The starting design is an antibody Fv modelled against a largely helical surface of a helix-turn-helix domain-containing protein from Vibrio.

Target: MTQKSKIELRRELGLRIKKARVKSELTLSELALMVGINRITLGRIEDGASQVGAFTLLSIANVTNRPFLWLMFGSDIPEEHKIIEGFDSVEGD

Starting design: VH: QVQLQQSGTELMRPGASVKISCKAFGYTSTNYSINWMKQRPGQGLDWIGYIFPFNGIKTNNRKFKGKATLTVDRSSSTAYMELSSLTSEDSAVYYCARMNLSNPRGAYWGQGTLVTVSA VL: DIVLTQSPTYLAVSLGQRATISCRASESVYLEGLNKFHWYQQKPGQPPKLLIYRASNLESGIPARFSGSGSRTDFTLTINPVETDDVATYYCQQDLNLRVTFGSGTKLEIK

Folding the sequences together gives this model.
């Protein structure tokens, strides 16, 4: 109920990647070329059949002009749970 | 508004190398490609290759393998193309074009760089 | 490489008449619902200027008298009516799988 399986999360991630690609009007082959993986691997990633590496996902985010976090989590990112509003005011860590 | 400024005319001798620059002015995103084209006088356009600055992936047209080397300096928003072992066949205008990665729509073209190779 | 065969090489048209330029690809440039095919105009001393993208879509700032049609392998650029500002060379271009080729060009002149 409150927690999705790893398989569900991977499939949802793959769907968001596909949506981002289609919105960018890129073929599967074209996106694969732009991010440096083969087309079959990208197809499996979009279908949720393979995991996507972090660098590949960052490249997809850049190519499709989508936020990396949106690709990772979609609308599941709790904006309200990132409350350190004054974090940027603490200089020098 | 993005603008591309290319380096000026090059008068070269056979056997030399030349490096042409293409500098972007204005705010740019990281989701673009830089494509290079060759146009000989009175003739059509030949695609040389592309480079993606965000991850460095590049591809040359087979016709230009070993002839053209594409690089980019992200900190200065400048793309470069180096032509090696120049011959008279390399005499042409060379264009750079910044393209949205999804299509050529809204592409920005440089003004062109004339390279002349004389004996 | 996908070869684009453009015709005619030279086109002379009277002011106010229709100009039609054809381009044929050696293999389909249609994939996943998209024609990866575009038209450019080039005037002397200037870089090419995009007119039509994905076969039939008019680029922003281009007059409505320019139109594109066709799909897969056979494409047409139409200029109607032809005006003096249209004297230029026109190129078709494809970028399927990010590999770019151009047609050889059509030089449009006014009779």
């Amino acid at each position: 109920m409150t927690q999705k399986s790893k398989i569900e999360l991977r499939r949802e991630l793959g769907l968001r990647i596909k949506k981002a690609r289609v919105k960018s009007e890129l073929t599967l082959s074209e996106l694969a070329l732009m991010v440096g993986i083969n087309r079959i691997t990208l197809g499996r990633i979009e279908d949720g059949a393979s995991q996507v590496g972090a660098f590949t996902l960052l490249s997809i985010a850049n190519v499709t002009n989508r936020p990396f976090l949106w690709l990772m989590f979609g609308s599941d990112i709790p904006e309200e749970h990132k409350i350190i509003e004054g974090f940027d005011s603490v200089e020098g860590d | 508004q993005v603008q591309l400024q290319q380096s000026g005319t090059e008068l070269m001798r056979p056997g030399a190398s030349v490096k042409i620059s293409c500098k972007a002015f204005g705010y740019t995103s990281t989701n673009y490609s830089i494509n290079w084209m060759k146009q000989r006088p009175g003739q059509g356009l030949d695609w040389i290759g592309y480079i993606f600055p965000f991850n460095g992936i590049k591809t040359n047209n087979r016709k230009f393998k070993g002839k053209a080397t594409l690089t980019v300096d992200r900190s200065s928003s400048t793309a470069y193309m180096e032509l090696s072992s120049l011959t008279s066949e390399d005499s042409a205008v060379y264009y750079c074009a910044r393209m949205n990665l999804s299509n050529p729509r809204g592409a920005y073209w440089g003004q062109g760089t004339l390279v002349t190779v004389s004996a | 490489d996908i070869v684009l065969t453009q015709s005619p090489t030279y086109l002379a048209v009277s002011l106010g008449q229709r100009a039609t330029i054809s381009c044929r690809a050696s293999e389909s440039v249609y994939l996943e619902g998209l024609n990866k095919f575009h038209w450019y105009q080039q005037k002397p001393g200037q870089p090419p200027k995009l007119l039509i993208y994905r076969a039939s879509n008019l680029e922003s700032g281009i007059p409505a008298r320019f139109s594109g049609s066709g799909s897969r392998t056979d494409f047409t650029l139409t200029i109607n009516p032809v005006e003096t500002d249209d004297v230029a060379t026109y190129y078709c271009q494809q970028d399927l799988n990010l590999r770019v080729t151009f047609g050889s060009g059509t030089k449009l002149e006014i009779k």

Numbering is sequential along each chain, and residues not marked heavy or light belong to the target. Heavy Phe52, heavy Leu101 and light Leu98 surround target Met34, whose backbone hydrogen-bonds to heavy Asn55. Heavy Thr30 and heavy Phe54 meet Asn62. The light chain supplies salt bridges: light Glu32 to Arg21, light Lys36 to Glu30, and light Arg54 to Glu25.

All structures and outcomes here are computed predictions, untested by experiment. Each mutant is compared with the parent sequence, the best design up to that point.

## Mutant 1

With heavy Leu101Tyr, light Leu96Met and light Leu98Tyr, predicted affinity decreases sharply. In the parent sequence, heavy Leu101 rests on Met34, light Leu96 grazes Glu30, and light Leu98 covers Glu30, Leu33 and Met34. The mutant cannot be placed reliably; larger rings may crowd Met34.

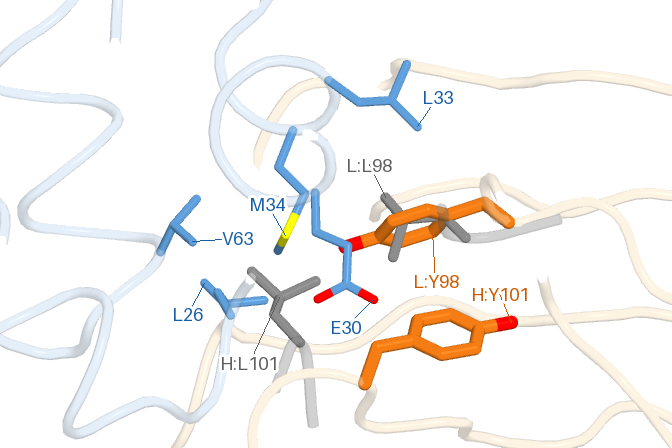
Light Leu98Tyr and heavy Leu101Tyr near Glu30, Leu33 and Met34, with old side chains gray, new ones orange and target residues blue. Here and below, any dashes link polar atoms that lie close in one sampled model; the discussion ignores those that don't recur across predictions.

## Mutant 2

Heavy Leu101Phe, light Asn97Arg and light Leu98Tyr give a design predicted to bind far more weakly. Its position is uncertain, leaving the fate of the backbone hydrogen bond from light Asn97 to Glu30 unknown. Aromatic rings again replace both leucines on Met34, suggesting the same crowding.

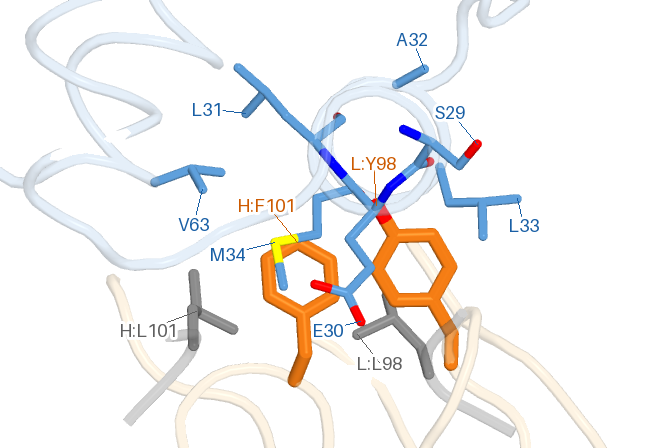
Heavy Leu101Phe and light Leu98Tyr, overlaid on the parent pose, near Glu30, Leu33 and Met34.

## Mutant 3

The combination of heavy Asn55Met, light Leu31Asn and light Glu32Ser is expected to be a much weaker binder. No dependable complex emerges. Methionine lacks the amide with which heavy Asn55 can bond to the Met34 backbone, serine cannot keep the Arg21 salt bridge, and the leucine against Thr27 becomes polar. Any of these could contribute.

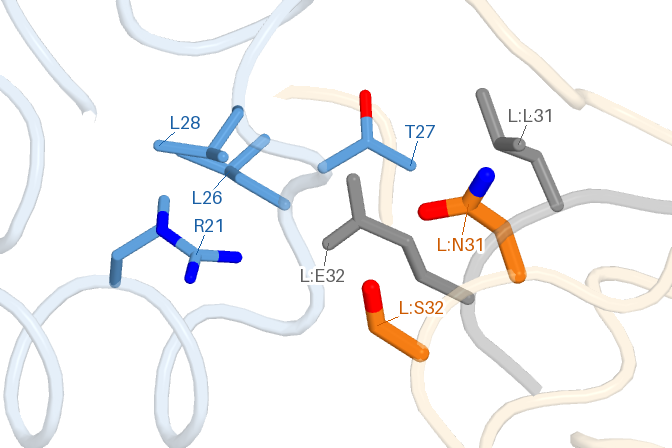
Light Glu32Ser and light Leu31Asn beside Arg21, Thr27 and Leu28.

## Mutant 4

Heavy Asn31Ser and heavy Leu101Gly increase predicted affinity. Heavy Asn31 only skims Asn62, Val63 and Asn65, whereas the shorter serine settles against Asn62. Glycine gives up most of the leucine's contact with Met34, and light Glu32 gains packing on Leu28. Smaller side chains may let the loops seat better, though their effects cannot be separated. Both swaps enter the parent sequence.

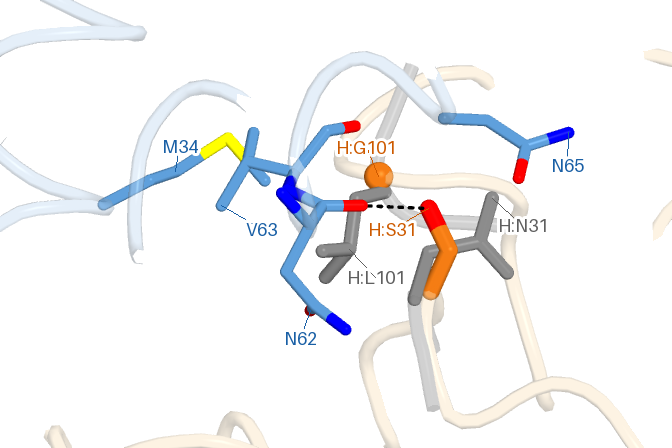
Heavy Asn31Ser and heavy Leu101Gly with Met34, Asn62, Val63 and Asn65.

## Mutant 5

After heavy Thr30Ala and light Lys36His, the Fv is predicted to bind more weakly. Alanine has no hydroxyl to hydrogen-bond with Asn62. Histidine, shorter and mostly neutral, reduces the Glu30 salt bridge to a glancing contact. Light Glu32 also trades its Arg21 bridge for hydrogen bonds to Ser29, which apparently do not compensate.

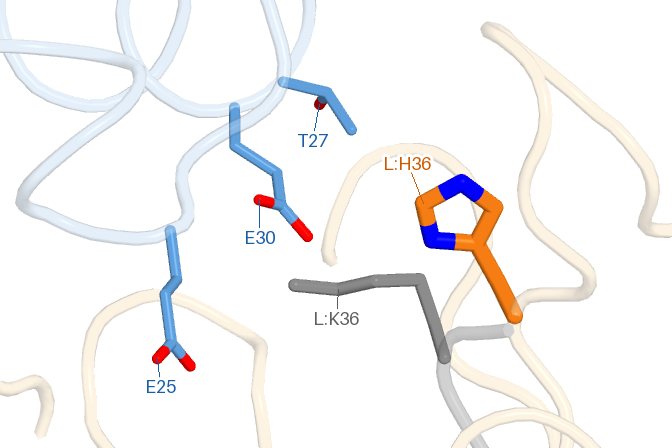
Light Lys36His near Glu25, Thr27 and Glu30.

## Mutant 6

Heavy Phe54Trp, heavy Asn103Arg and light Leu31Glu yield a design predicted to bind more tightly. The Fv shifts: heavy Phe54 lies on Leu58, Ser59 and Asn62, but tryptophan, with its ring NH, hydrogen-bonds to the Met34 backbone and contacts Met34 and Val63. Heavy residue 103 loses its Glu25 hydrogen bond, while light residue 31 stays on Thr27. The new bond may help, but no swap is tested alone. All three are kept.

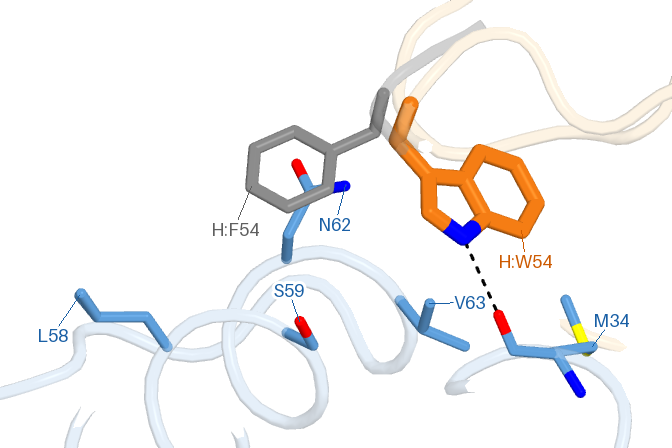
Heavy Phe54Trp among Met34, Leu58, Ser59, Asn62 and Val63.

## Mutant 7

Heavy Lys58Thr and heavy Ala107Pro leave predicted affinity essentially unchanged. Neither position makes lasting contact with the target before or after, which probably explains the tolerance. Neither swap is kept.

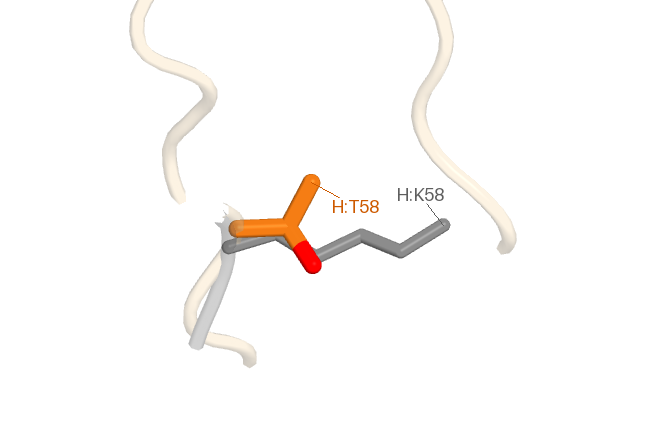
Heavy Lys58Thr, with no target residue near enough to draw.

## Mutant 8

With heavy Asn55Ile and light Leu98Arg, the design is expected to be a far weaker binder. It has no reliable binding geometry. Isoleucine's side chain cannot hydrogen-bond to the Met34 backbone, and arginine brings charge to nonpolar Leu33 and Met34, plausibly a poor fit despite nearby Glu30.

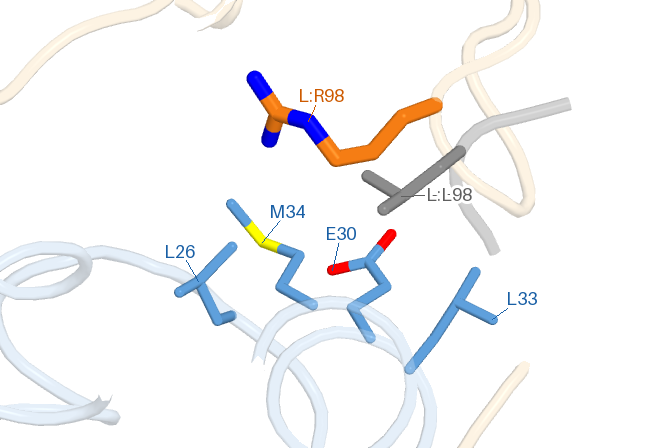
Light Leu98Arg beside Glu30, Leu33 and Met34.

## Mutant 9

Heavy Ser31Asn, heavy Trp54Phe and light Glu31Tyr together decrease predicted affinity. The heavy reversions remove hydrogen bonds to the backbones of Asn62 and Met34, respectively. The Fv moves, returning phenylalanine to Leu58, Ser59 and Asn62, while tyrosine preserves the Thr27 contact. The lost bonds may outweigh new packing on Val35 and Met34 in this combination.

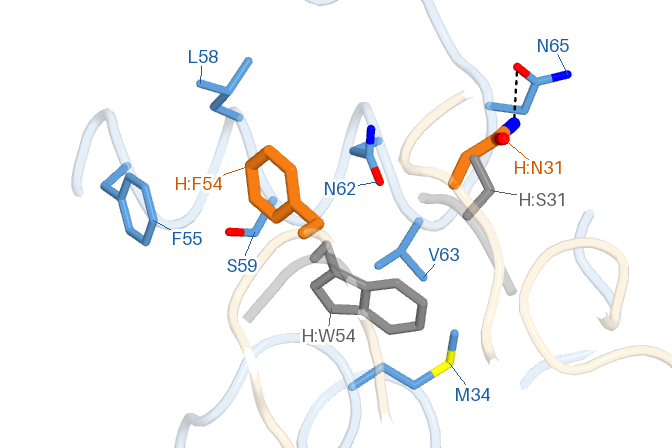
Heavy Trp54Phe and heavy Ser31Asn near Met34, Leu58, Ser59 and Asn62.

## Mutant 10

Pairing heavy Phe52Val with heavy Trp54Phe is expected to give a stronger binder. Valine releases Leu33 but retains Met34. As the Fv repositions, heavy residue 54 again leaves Met34 and Val63 for Leu58, Ser59 and Asn62. Heavy Ser31 reaches Asn65, heavy Ile57 reaches Val35, and heavy Arg103 approaches the similarly charged Arg66.

The same reversion accompanies a loss in mutant 9, so its surroundings seem to matter; a compact valine may allow better seating. Both swaps join the parent sequence.

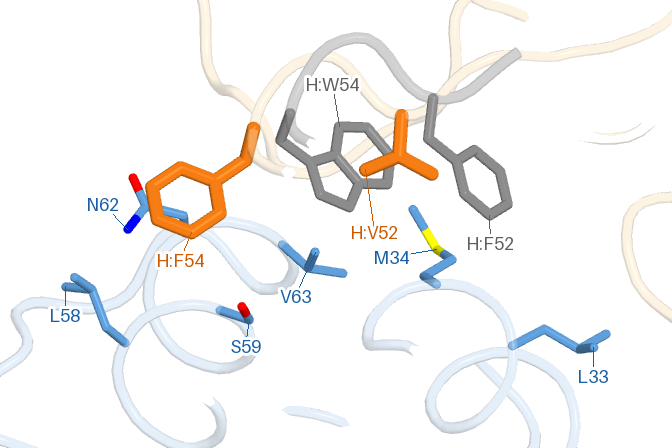
Heavy Trp54Phe and heavy Phe52Val with Leu33, Met34, Leu58, Ser59 and Asn62.

## Mutant 11

A design carrying heavy Tyr50Gly and heavy Arg103Gln is predicted to bind about as tightly as the parent sequence. Heavy Tyr50 only brushes Leu33, so glycine forfeits little. Heavy Arg103 pairs with Asp93 but lies against Arg66; glutamine instead contacts Lys23 and Ser24 and makes a backbone hydrogen bond to Asn65. Losing both attraction and repulsion may balance out. The swaps are not retained.

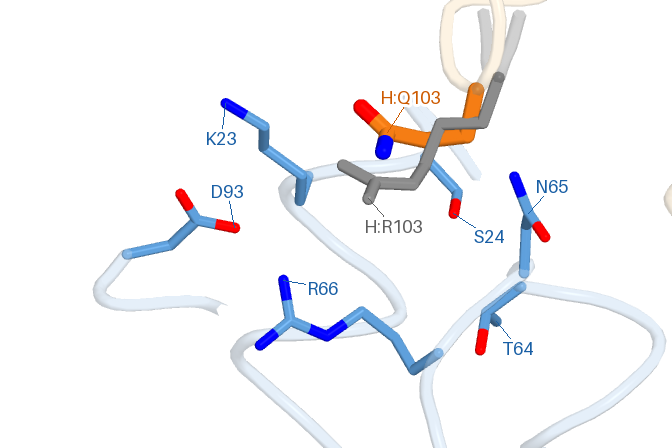
Heavy Arg103Gln among Lys23, Ser24, Asn65, Arg66 and Asp93.

## Mutant 12

With heavy Tyr50Met, heavy Ile57Gln and light Arg54Glu, predicted affinity decreases. Methionine merely grazes Met34, while glutamine extends the Val35 contact to Met34 and Gly36. The charge reversal is a likelier cause, replacing the Glu25 salt bridge with neighbouring negative charges, although heavy Arg103 now pairs with Glu25. Light Leu98 also loses Met34.

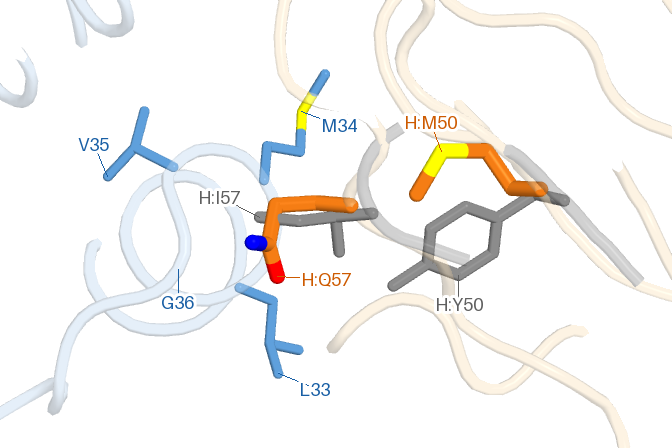
Heavy Ile57Gln and heavy Tyr50Met along Leu33, Met34, Val35 and Gly36.

## Mutant 13

Heavy Ser33Lys, heavy Ser102Val and light Leu98Tyr are expected to make a weaker binder. Lysine remains marginal to Met34, valine gains packing on Ser24 and Glu25, and tyrosine keeps leucine's partners. These contacts do not explain the decline. Losses elsewhere might: light Leu34 and light Lys36 release Glu25, and heavy Ser31 leaves Asn65.

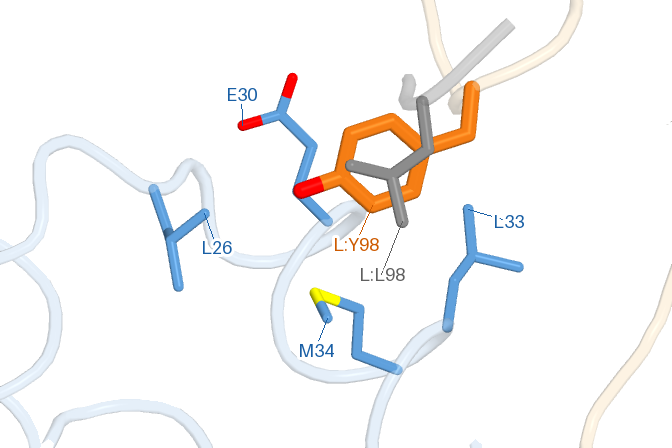
Light Leu98Tyr near Leu26, Glu30, Leu33 and Met34.

## Mutant 14

Heavy Arg103Gln with light Arg54Lys makes little difference to predicted affinity. Glutamine again exchanges Arg66 and Asp93 for Lys23 and Ser24. Lysine keeps the positive charge and the Glu25 salt bridge, so it appears an adequate substitute. The parent sequence stands.

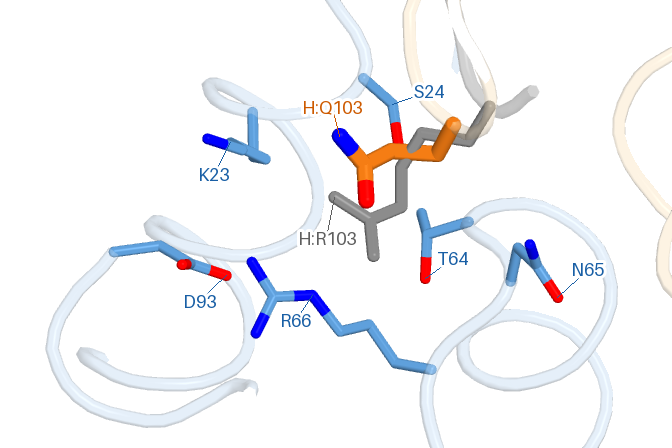
Heavy Arg103Gln with Lys23, Ser24, Asn65, Arg66 and Asp93.

## Mutant 15

With light Glu31Tyr and light Arg54Asn, the Fv is expected to be a comparable binder. Tyrosine rests on Thr27 as glutamate does. Asparagine replaces the Glu25 salt bridge with a hydrogen bond, and heavy Tyr32 gains contacts with Ser24 and Leu26. A neutral donor may therefore suffice opposite Glu25. Neither swap is adopted.

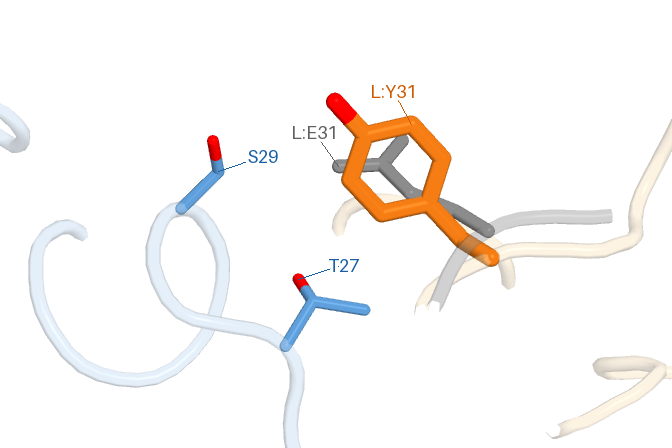
Light Glu31Tyr beside Thr27 and Ser29.

## Mutant 16

Heavy Ser31Asp, light Leu34Tyr and light Leu98Gly greatly decrease predicted affinity. In a shifted complex, heavy residue 31 moves from Asn65 to Asn62, and light residue 34 from Glu25 to Thr27. Glycine abandons Glu30 and Met34 and scarcely reaches Leu33, possibly removing a hydrophobic anchor.

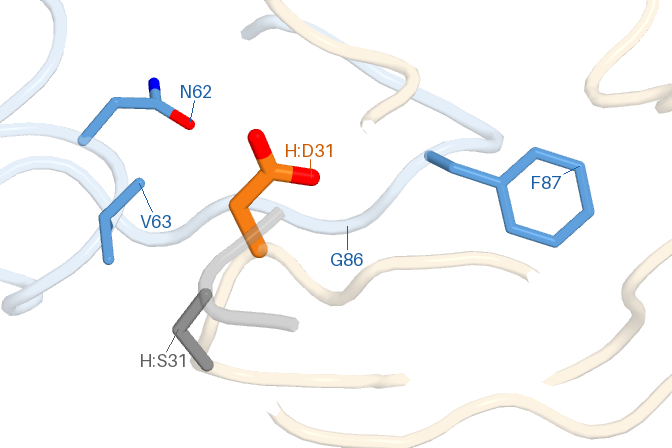
Heavy Ser31Asp near Asn62 and Val63, with the old binder overlaid on the new pose.

## Mutant 17

Light Glu32His and light Leu98Arg produce a design predicted to bind much more weakly. No trustworthy placement is found. Histidine lacks the negative charge that pairs with Arg21, and arginine again puts charge where leucine meets Leu33 and Met34; either could be responsible.

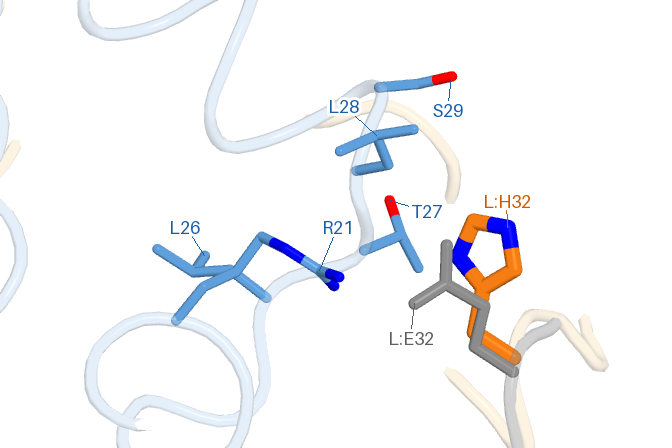
Light Glu32His, overlaid on the parent pose, near Arg21, Thr27 and Leu28.

## The resulting design

Mutant 10 is the best overall and is predicted to bind far more tightly than the starting design. It carries heavy Asn31Ser, heavy Phe52Val, heavy Leu101Gly, heavy Asn103Arg and light Leu31Glu.

Final design: VH: QVQLQQSGTELMRPGASVKISCKAFGYTSTSYSINWMKQRPGQGLDWIGYIVPFNGIKTNNRKFKGKATLTVDRSSSTAYMELSSLTSEDSAVYYCARMNGSRPRGAYWGQGTLVTVSA VL: DIVLTQSPTYLAVSLGQRATISCRASESVYEEGLNKFHWYQQKPGQPPKLLIYRASNLESGIPARFSGSGSRTDFTLTINPVETDDVATYYCQQDLNLRVTFGSGTKLEIK

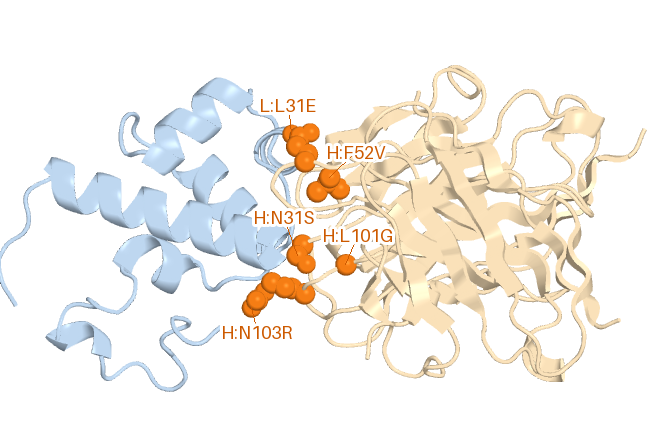
The final complex, with the target pale blue, the binder pale orange and side chains that differ from the start as orange spheres.

Because every mutant combines swaps, preferences at single positions are inferences. The predictions favor modest aliphatic side chains around target Leu33, Met34 and Val35, supplied by light Leu98, heavy Val52 and heavy Ile57, alongside small residues at heavy 31 and 101 and an aromatic ring at heavy 54. They also favor hydrogen bonds from heavy Thr30 to Asn62 and heavy Asn55 to the Met34 backbone, an acid at light 32 for Arg21, lysine at light 36 for Glu30, and a positive or neutral donor at light 54 for Glu25. Light 31 and heavy 103 appear more permissive.

The predictions disfavor removing those polar partners, placing an acid opposite Glu25, or crowding Met34 with rings at both heavy 101 and light 98. Every combination that replaces light Leu98, whether with tyrosine, arginine or glycine, is predicted to bind more weakly.